The target is a STAS domain-containing protein.

Target sequence: MTAFELPAIIDLDAIDAIRDRLADALEEGSVTVSGAGVERVSTNGLLLLVSAAETARRNHFEFAIATPSAAMGAAIERLGLSAQFSGMMRQ

Starting antibody Fv, numbered sequentially along each chain: VH: QVQLVQSGAEVKKPGASVKVSCKASGYTITKYMIHWVRQAPGQGLEWMGYINPGGGGTKYAQNFQDRVTMTRDTSISTAYMELSRLRSDDTAVYYCARDGGRSVGLAFDYWGQGTTVTVSS VL: DIVMSQSPSSLSASVGDRVTITCKSSQSLYDFLHDQNLLAWYQQKPGKSPKLLIYWASSRASGVPDRFSGSGSGTDFTLTISSLQPEDFATYYCQQNKDDITFGQGTKLEIK

Structure prediction before any mutation:
């Protein structure tokens, strides 16, 4: 099981590093990321997390977002992705 | 060297079951998923499902969901596919294939030699 | 399911020819986690198991000659053999792994 913290700004510059860590970790097992520090997340950042959750599901691993920030929650709602994220969110 | 060796050809009657084995060597079976793919005579490739040998989790193609069971025995590095309630259109060559993970784009980098299953009255 | 359509179904060609096979998917094969298209190409000779040629749409598998190349993205993909050799006469399949696996119906490449 791997855990790490998402950066405050999830934009084009951050996505490649997050992708690489998630892809590597999800080959080994379940992954939890902390969303507590997220101040802004782009659409592509959210779609990356959805893809990670789907990959975990295919491998019978878990993917979870611990302590999602208010900014992350607002972005998910604004883009209509609440259903896609409901099973992976933890307080 | 990575190798997948399958059990020998089978002749079955309609209504029977068949269980095909796939023995892996040259790598740790629990690190890679095993897929099963069949090919009817003169036809293309049809995916049946996969097993993750680490935990034993499976996913089956919808057309096989109620008839196929995939298992493994990690102590002998072997995966199994069992197809029940056989009918004549199940006549095919059955392949196991290793999903090579990210290093090969989640593609099937090694295949077993195939097992011919013939279903006839 | 994602439908994969190959074209042509068969073709005849001579040694030395440039050959192009196309594959179209009913949905985009781009995957955000991998930042790649989940599209592979396989070669199958009569009586043999398929052999992986191309993964990530354009990456050659180990041991595959550089006359084989893949290109495309999204829904449109191409396998090219730049100078056909006698051992290249086979059936070719594209494959997607974005959702439950599906294959193209195959392209039979025959010697002219």
């Amino acid at each position: 099981m791997t855990a790490f913290e998402l950066p405050a700004i999830i934009d084009l510059d951050a996505i490649d590093a997050i992708r690489d860590r998630l892809a590597d970790a999800l080959e080994e097992g379940s992954v939890t990321v902390s969303g507590a520090g997220v101040e802004r997340v782009s659409t592509n950042g959210l779609l990356l997390l959805v893809s990670a959750a789907e990959t975990a599901r295919r491998n019978h691993f878990e993917f979870a977002i611990a302590t999602p920030s208010a900014a992350m929650g607002a972005a998910i709602e604004r883009l209509g992705l609440s259903a896609q994220f409901s099973g992976m969110m933890r307080q | 060297q990575v190798q997948l060796v399958q059990s020998g050809a089978e002749v079955k009657k309609p209504g029977a079951s068949v269980k095909v084995s796939c023995k892996a060597s040259g790598y740790t079976i629990t690190k890679y998923m095993i897929h099963w793919v069949r090919q009817a005579p003169g036809q293309g490739l049809e995916w049946m499902g996969y097993i993750n040998p680490g935990g034993g989790g499976t996913k089956y193609a919808q057309n096989f969901q109620d008839r196929v069971t995939m298992t493994r025995d990690t102590s002998i590095s072997t995966a199994y596919m069992e197809l029940s309630r056989l009918r004549s259109d199940d006549t095919a060559v059955y392949y196991c294939a290793r999903d090579g993970g990210r290093s090969v784009g989640l593609a099937f980098d090694y295949w077993g030699q195939g097992t011919t299953v013939t279903v006839s009255s | 399911d994602i439908v994969m359509s190959q074209s042509p179904s068969s073709l005849s060609a001579s040694v030395g020819d440039r050959v192009t096979i196309t594959c179209k998917s009913s949905q985009s094969l781009y995957d955000f986690l991998h930042d790649q298209n989940l599209l592979a190409w396989y070669q199958q000779k009569p009586g043999k198991s398929p052999k992986l040629l191309i993964y990530w749409a354009s990456s050659r598998a180990s041991g595959v000659p550089d006359r084989f190349s893949g290109s495309g993205s999204g829904t449109d993909f191409t396998l090219t053999i730049s100078s056909l050799q006698p051992e290249d006469f086979a059936t070719y399949y594209c494959q997607q792994n974005k959702d439950d696996i599906t294959f193209g119906q195959g392209t039979k490449l025959e010697i002219k």

Nothing here has been tested at the bench: the structures and the effects on binding are all computed predictions.

## Mutant 1: Leu33

What happens on changing light-chain Leu33 to His? In the starting design, our first baseline, the leucine nestles among target Leu22, Ala23, Leu48, Ser51, Ala52 and Thr55, and its backbone hydrogen-bonds to Ser51.

The mutant ranks far worse and is dropped. It has no reliable modelled pose, but a polar ring probably suits this largely nonpolar patch of helices poorly.

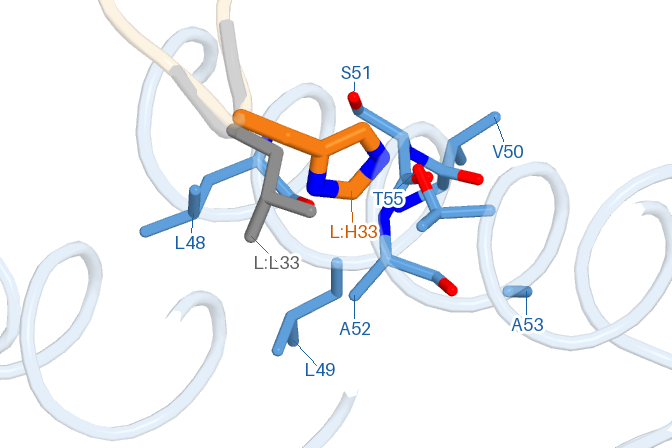
Light-chain Leu33 to His is overlaid on the baseline pose near target Leu48, Ser51, Ala52 and Thr55, with the old side chain gray, the new one orange and target residues blue. Here and below, any dashes link polar atoms that lie close in one sampled model; the description keeps to bonds found in a majority of the models.

## Mutant 2: Asp99

Light-chain Asp99 only grazes target Arg58. How does Asp99 to Tyr fare?

It underperforms in silico, so Asp stays. The tyrosine's placement is uncertain, though its ring may be too bulky for this part of the loop.

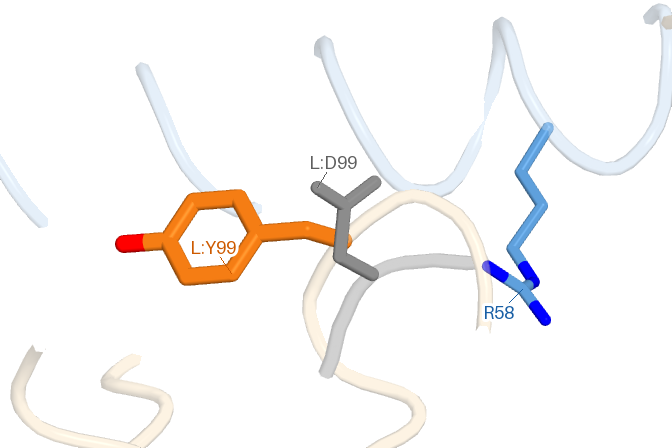
Light-chain Asp99 to Tyr is shown beside target Arg58.

## Mutant 3: Phe32

What about light-chain Phe32 to Trp? The phenylalanine lies against target Asn44, Leu47 and Leu48, with a backbone hydrogen bond to target Arg19.

This mutation is predicted to diminish binding and is not kept. No dependable pose emerges; one possibility is that the wider, rigid double ring fits poorly against the helix.

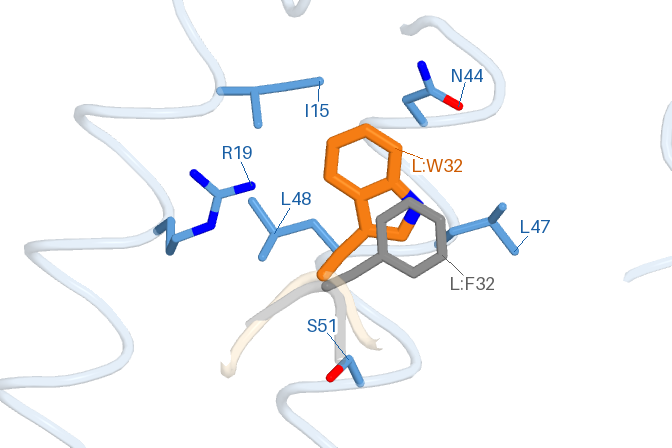
Light-chain Phe32 to Trp appears with target Arg19, Asn44, Leu47 and Leu48.

## Mutant 4: His34

Light-chain His34 has only marginal contact with target Arg19 and Thr55. What does His34 to Asp do?

It is expected to hurt, and the baseline stands. An acid near an arginine might look attractive, but the mutant cannot be placed with confidence, and the faint original contacts do not explain the loss.

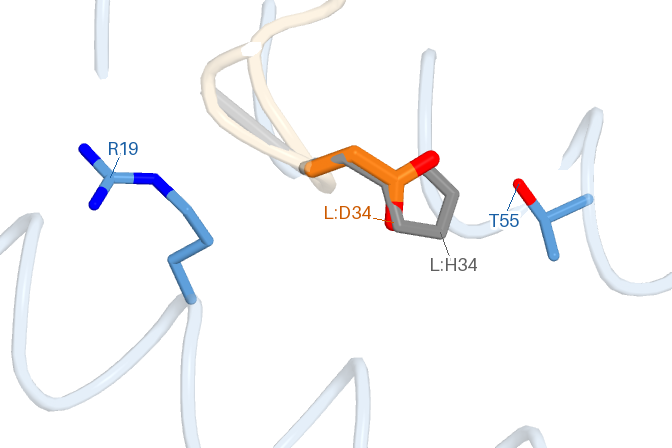
Light-chain His34 to Asp is drawn with target Arg19 and Thr55.

## Mutant 5: Asp109 and Leu33

What follows from pairing heavy-chain Asp109 to Leu with light-chain Leu33 to Phe? The aspartate has no consistent target contact, while Leu33 fills the patch around target Leu22, Leu48 and Ala52.

The pair is inferior by the score and is discarded. Its pose is unresolved. As with His, a ring at light-chain position 33 may fit less well than leucine, although the heavy-chain mutation could also be responsible.

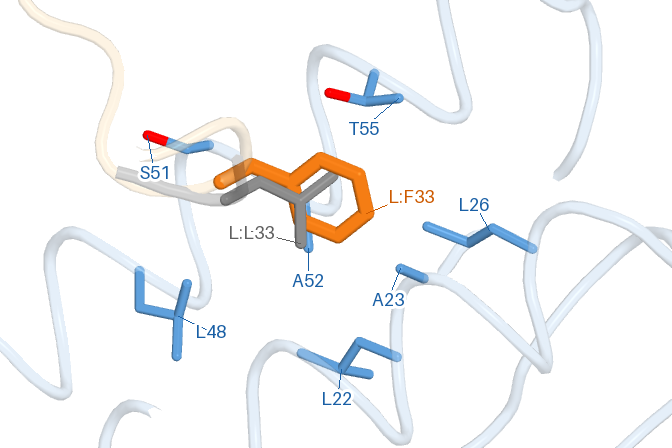
Light-chain Leu33 to Phe is shown among target Leu22, Ala23, Leu48, Ala52 and Thr55.

## Mutant 6: Gln36

Light-chain Gln36 makes no lasting contact with the target. Does Gln36 to Lys matter?

The mutant outperforms the baseline in silico and replaces it. Lysine adds a positive charge but makes no lasting contact either, so the contacts leave this gain unexplained.

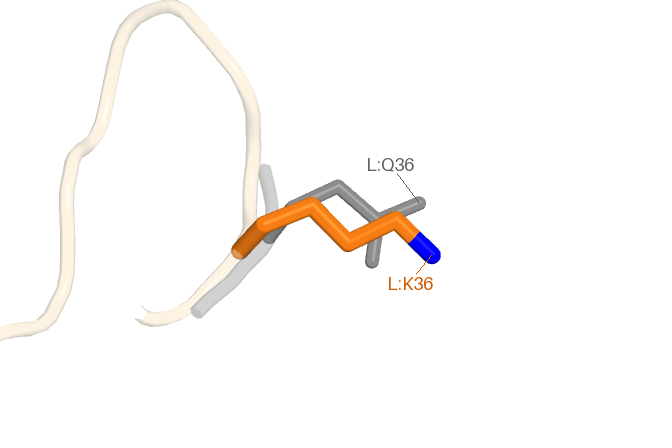
Light-chain Gln36 to Lys is shown with no target residue close enough to draw.

## Mutant 7: Asp35

In the new baseline, light-chain Asp35 rests against target Arg19. What is the effect of Asp35 to Gln?

It is predicted to diminish binding sharply, so Asp is retained. There is no trustworthy pose to inspect, but removing a negative charge beside the arginine is a plausible cause, since the two form a salt bridge in the starting model.

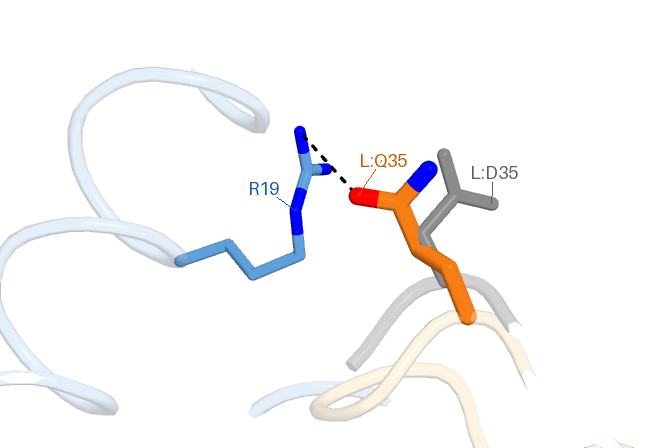
Light-chain Asp35 to Gln appears next to target Arg19.

## Mutant 8: Gly55

How does heavy-chain Gly55 to Asn compare, given that the glycine has no steady hold on the target?

It ranks far better and becomes the baseline. The asparagine hydrogen-bonds to the backbone of target His60. Elsewhere, heavy-chain Met33 now meets target Asn59, and heavy-chain Arg102 gains a backbone hydrogen bond to target Glu27. The small amide probably anchors the target's loop by pairing with its exposed backbone.

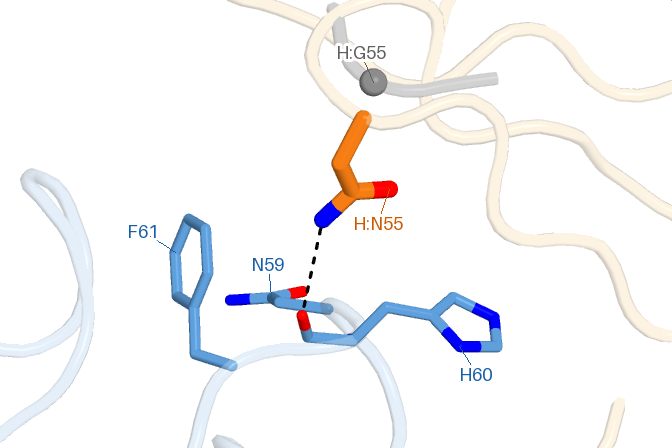
Heavy-chain Gly55 to Asn is drawn with target Asn59, His60 and Phe61.

## Mutant 9: Asp31

Light-chain Asp31 hydrogen-bonds to target Ser51. What comes of Asp31 to Ile?

The two designs rank about the same, and Asp stays. Isoleucine merely brushes Ser51. Heavy-chain Tyr50 loses its packing against target Arg58, and heavy-chain Arg102 its salt bridge to target Glu27, while light-chain Asp99 gains a backbone hydrogen bond to Arg58. These shifts may offset each other, or the Ser51 bond may contribute little.

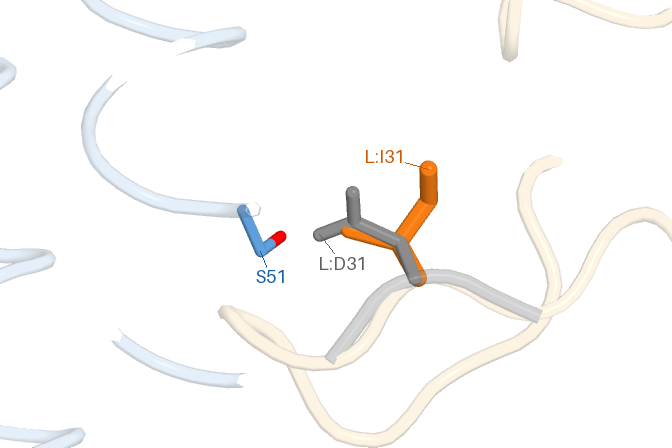
Light-chain Asp31 to Ile is shown beside target Ser51.

## Mutant 10: Gly57

Heavy-chain Gly57 just reaches target His60. Where does Gly57 to Arg rank?

It is far inferior by the score and is set aside. The arginine finds no stable partner, heavy-chain Thr58 loses its backbone hydrogen bond to His60, and heavy-chain Tyr50 stops packing against target Arg58. The long side chain may disturb a loop shape that glycine allows.

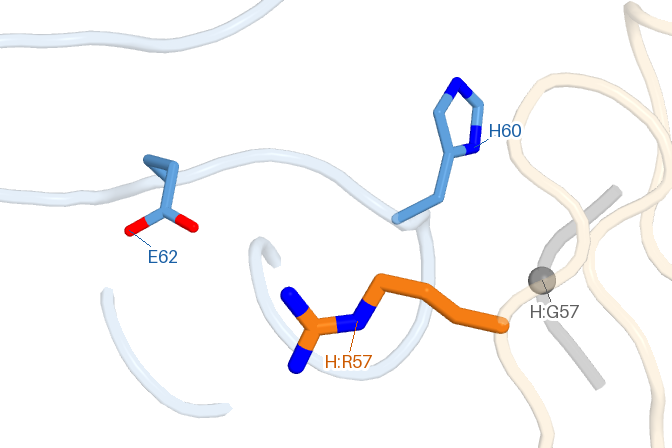
Heavy-chain Gly57 to Arg appears with target His60 and Glu62.

## Mutant 11: Thr58 and Asp99

What if heavy-chain Thr58 to His accompanies light-chain Asp99 to Gly? The threonine's backbone hydrogen-bonds to target His60, while the aspartate has no persistent contact in this baseline.

Together they are predicted to boost binding, and both are carried forward. Heavy-chain His58 keeps the backbone bond, and light-chain Gly99 adds one to target Arg58. Heavy-chain Tyr50 trades its packing against Arg58 for a hydrogen bond to His60. Glycine may help its loop approach the arginine, but neither mutation can be credited alone.

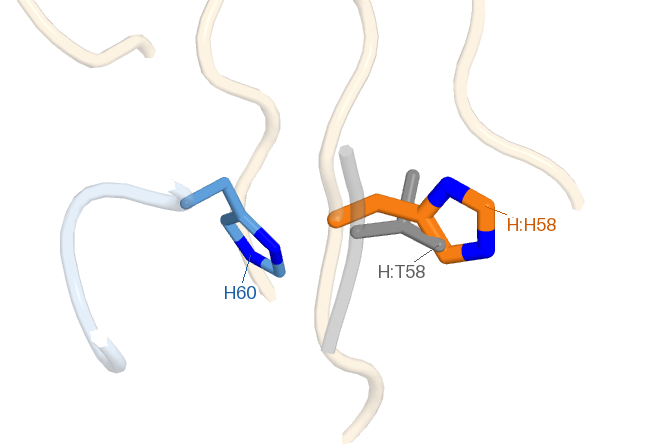
Heavy-chain Thr58 to His is drawn beside target His60.

## Mutant 12: Gly99

With the light-chain Gly99 backbone now bonded to target Arg58, what does Gly99 to Ile do?

The mutant underperforms in silico, so Gly remains. Isoleucine makes no regular target contact, and the bond is gone. Its branched side chain probably restricts the backbone, in keeping with the earlier result for bulky Tyr.

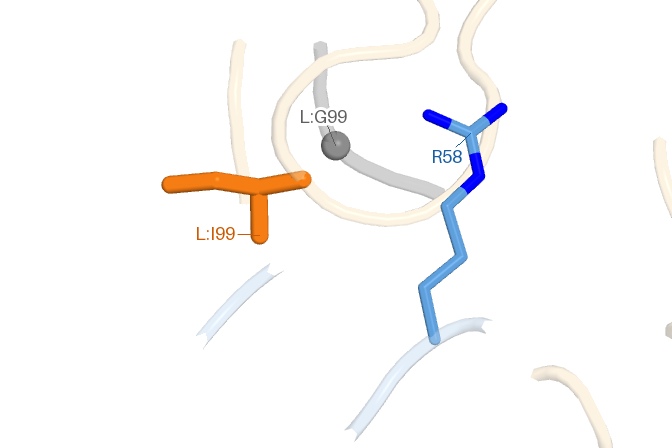
Light-chain Gly99 to Ile is shown with target Arg58.

## Mutant 13: Tyr50 and Phe32

How do heavy-chain Tyr50 to Gly and light-chain Phe32 to Arg fare together? The tyrosine hydrogen-bonds to target His60 and the Arg58 backbone, and also leans on His60. The phenylalanine covers target Asn44 and Leu47, with its backbone bonded to Arg19.

The result is about level by the score, and the baseline is unchanged. Light-chain Arg32 keeps the Arg19 bond, adds hydrogen bonds to target Asn44 and Ser51, and lies along Leu47 and Leu48. Heavy-chain Gly50 scarcely reaches target His60, but heavy-chain Met33 and Asn52 close against it, and heavy-chain Leu106 meets target Arg58. Hydrogen bonds from heavy-chain His58 and light-chain Asn97 and Gly99 are lost. Gains and losses may cancel, so neither mutation is shown to be neutral alone.

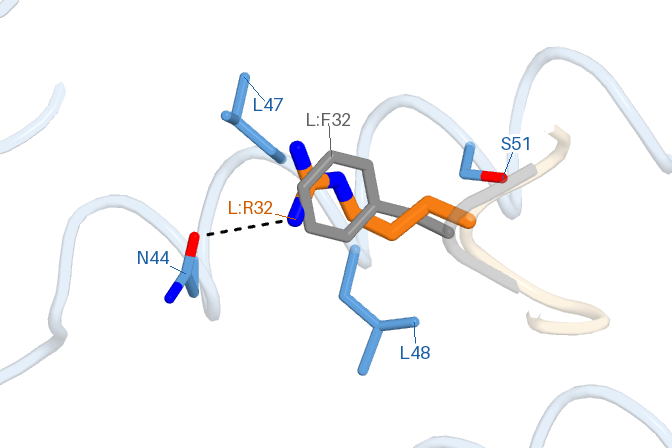
Light-chain Phe32 to Arg appears among target Asn44, Leu47, Leu48 and Ser51.

## Mutant 14: Asp100

Light-chain Asp100 lightly touches target Arg58. Does Asp100 to Glu make a difference?

It is expected to hurt and is not adopted. Glutamate has no sustained target contact, and light-chain Gly99 loses its backbone bond to Arg58. Since the charge is unchanged, the extra length probably unsettles the loop.

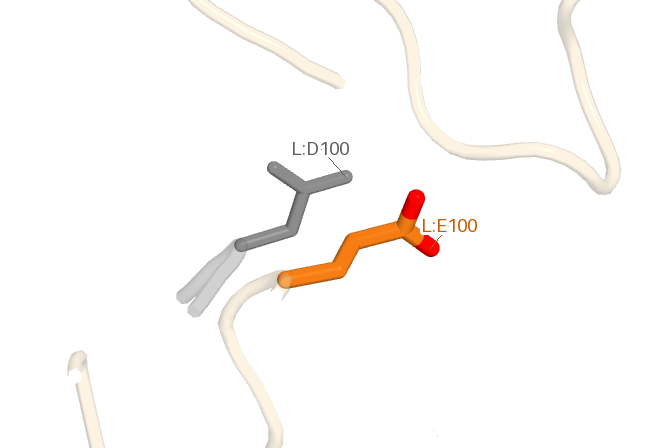
Light-chain Asp100 to Glu is shown with no target residue within drawing range.

## Mutant 15: Asn55 and Gly99

What results from heavy-chain Asn55 to Gly plus light-chain Gly99 to Asp? The asparagine bonds to the backbone of target His60, and the glycine's backbone to target Arg58.

This return to two starting residues ranks far worse and is rejected. Both bonds vanish, as do the hydrogen bonds from heavy-chain Tyr50 to His60 and light-chain Lys98 to Arg58. Heavy-chain Met33 leaves target Asn59, although Tyr50 regains its packing against Arg58. The two positions seem to support a wider network, but their shares cannot be separated here.

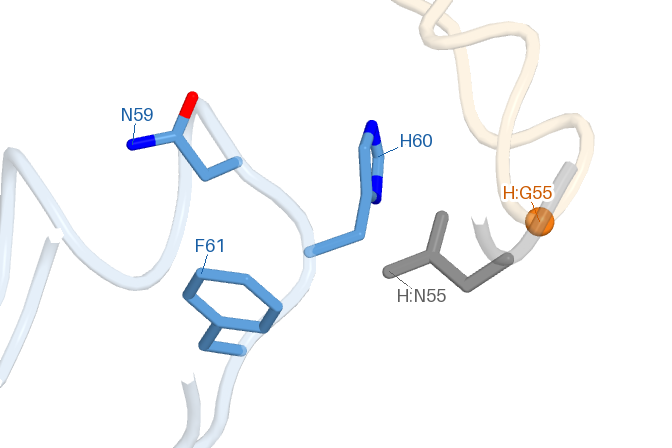
Heavy-chain Asn55 to Gly is drawn with target Asn59, His60 and Phe61.

## What the predictions favor

The best design is mutant 11, which ranks far better than the start. It carries heavy-chain Gly55 to Asn and Thr58 to His, with light-chain Gln36 to Lys and Asp99 to Gly.

Final sequence: VH: QVQLVQSGAEVKKPGASVKVSCKASGYTITKYMIHWVRQAPGQGLEWMGYINPGNGGHKYAQNFQDRVTMTRDTSISTAYMELSRLRSDDTAVYYCARDGGRSVGLAFDYWGQGTTVTVSS VL: DIVMSQSPSSLSASVGDRVTITCKSSQSLYDFLHDKNLLAWYQQKPGKSPKLLIYWASSRASGVPDRFSGSGSGTDFTLTISSLQPEDFATYYCQQNKGDITFGQGTKLEIK

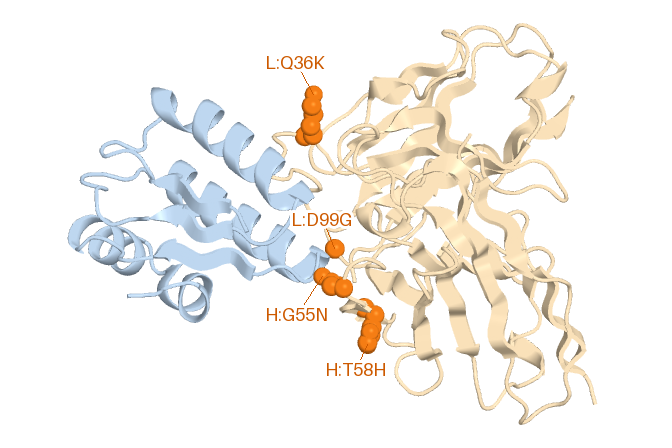
The final complex shows the target in pale blue and the binder in pale orange, with side chains that differ from the start as orange spheres.

Against the target's helices, the predictions favor aliphatic light-chain Leu33 in the nonpolar patch, Phe32 beside it and acidic Asp35 near target Arg19. Light-chain position 31 tolerates Ile, and position 32 accepts Arg, at least alongside heavy-chain Gly50. Light-chain Lys36 is preferred for unclear reasons. Heavy-chain Arg102, never varied, pairs its positive charge with target Asp24 and Glu27.

Around target Arg58, Asn59 and His60, they favor hydrogen bonds that involve backbone atoms. Heavy-chain Asn55 has the clearest support, joined in the model by Tyr50, Asn52 and His58. Light-chain Asn97, Lys98 and flexible Gly99 offer their backbones to target Arg58.

In the light chain, the predictions argue against His and possibly Phe at 33, Trp at 32, Asp at 34, neutral Gln at 35, bulk at 99 and a longer acid at 100. In the heavy chain, they favor keeping Gly57 and avoiding a long, charged Arg there.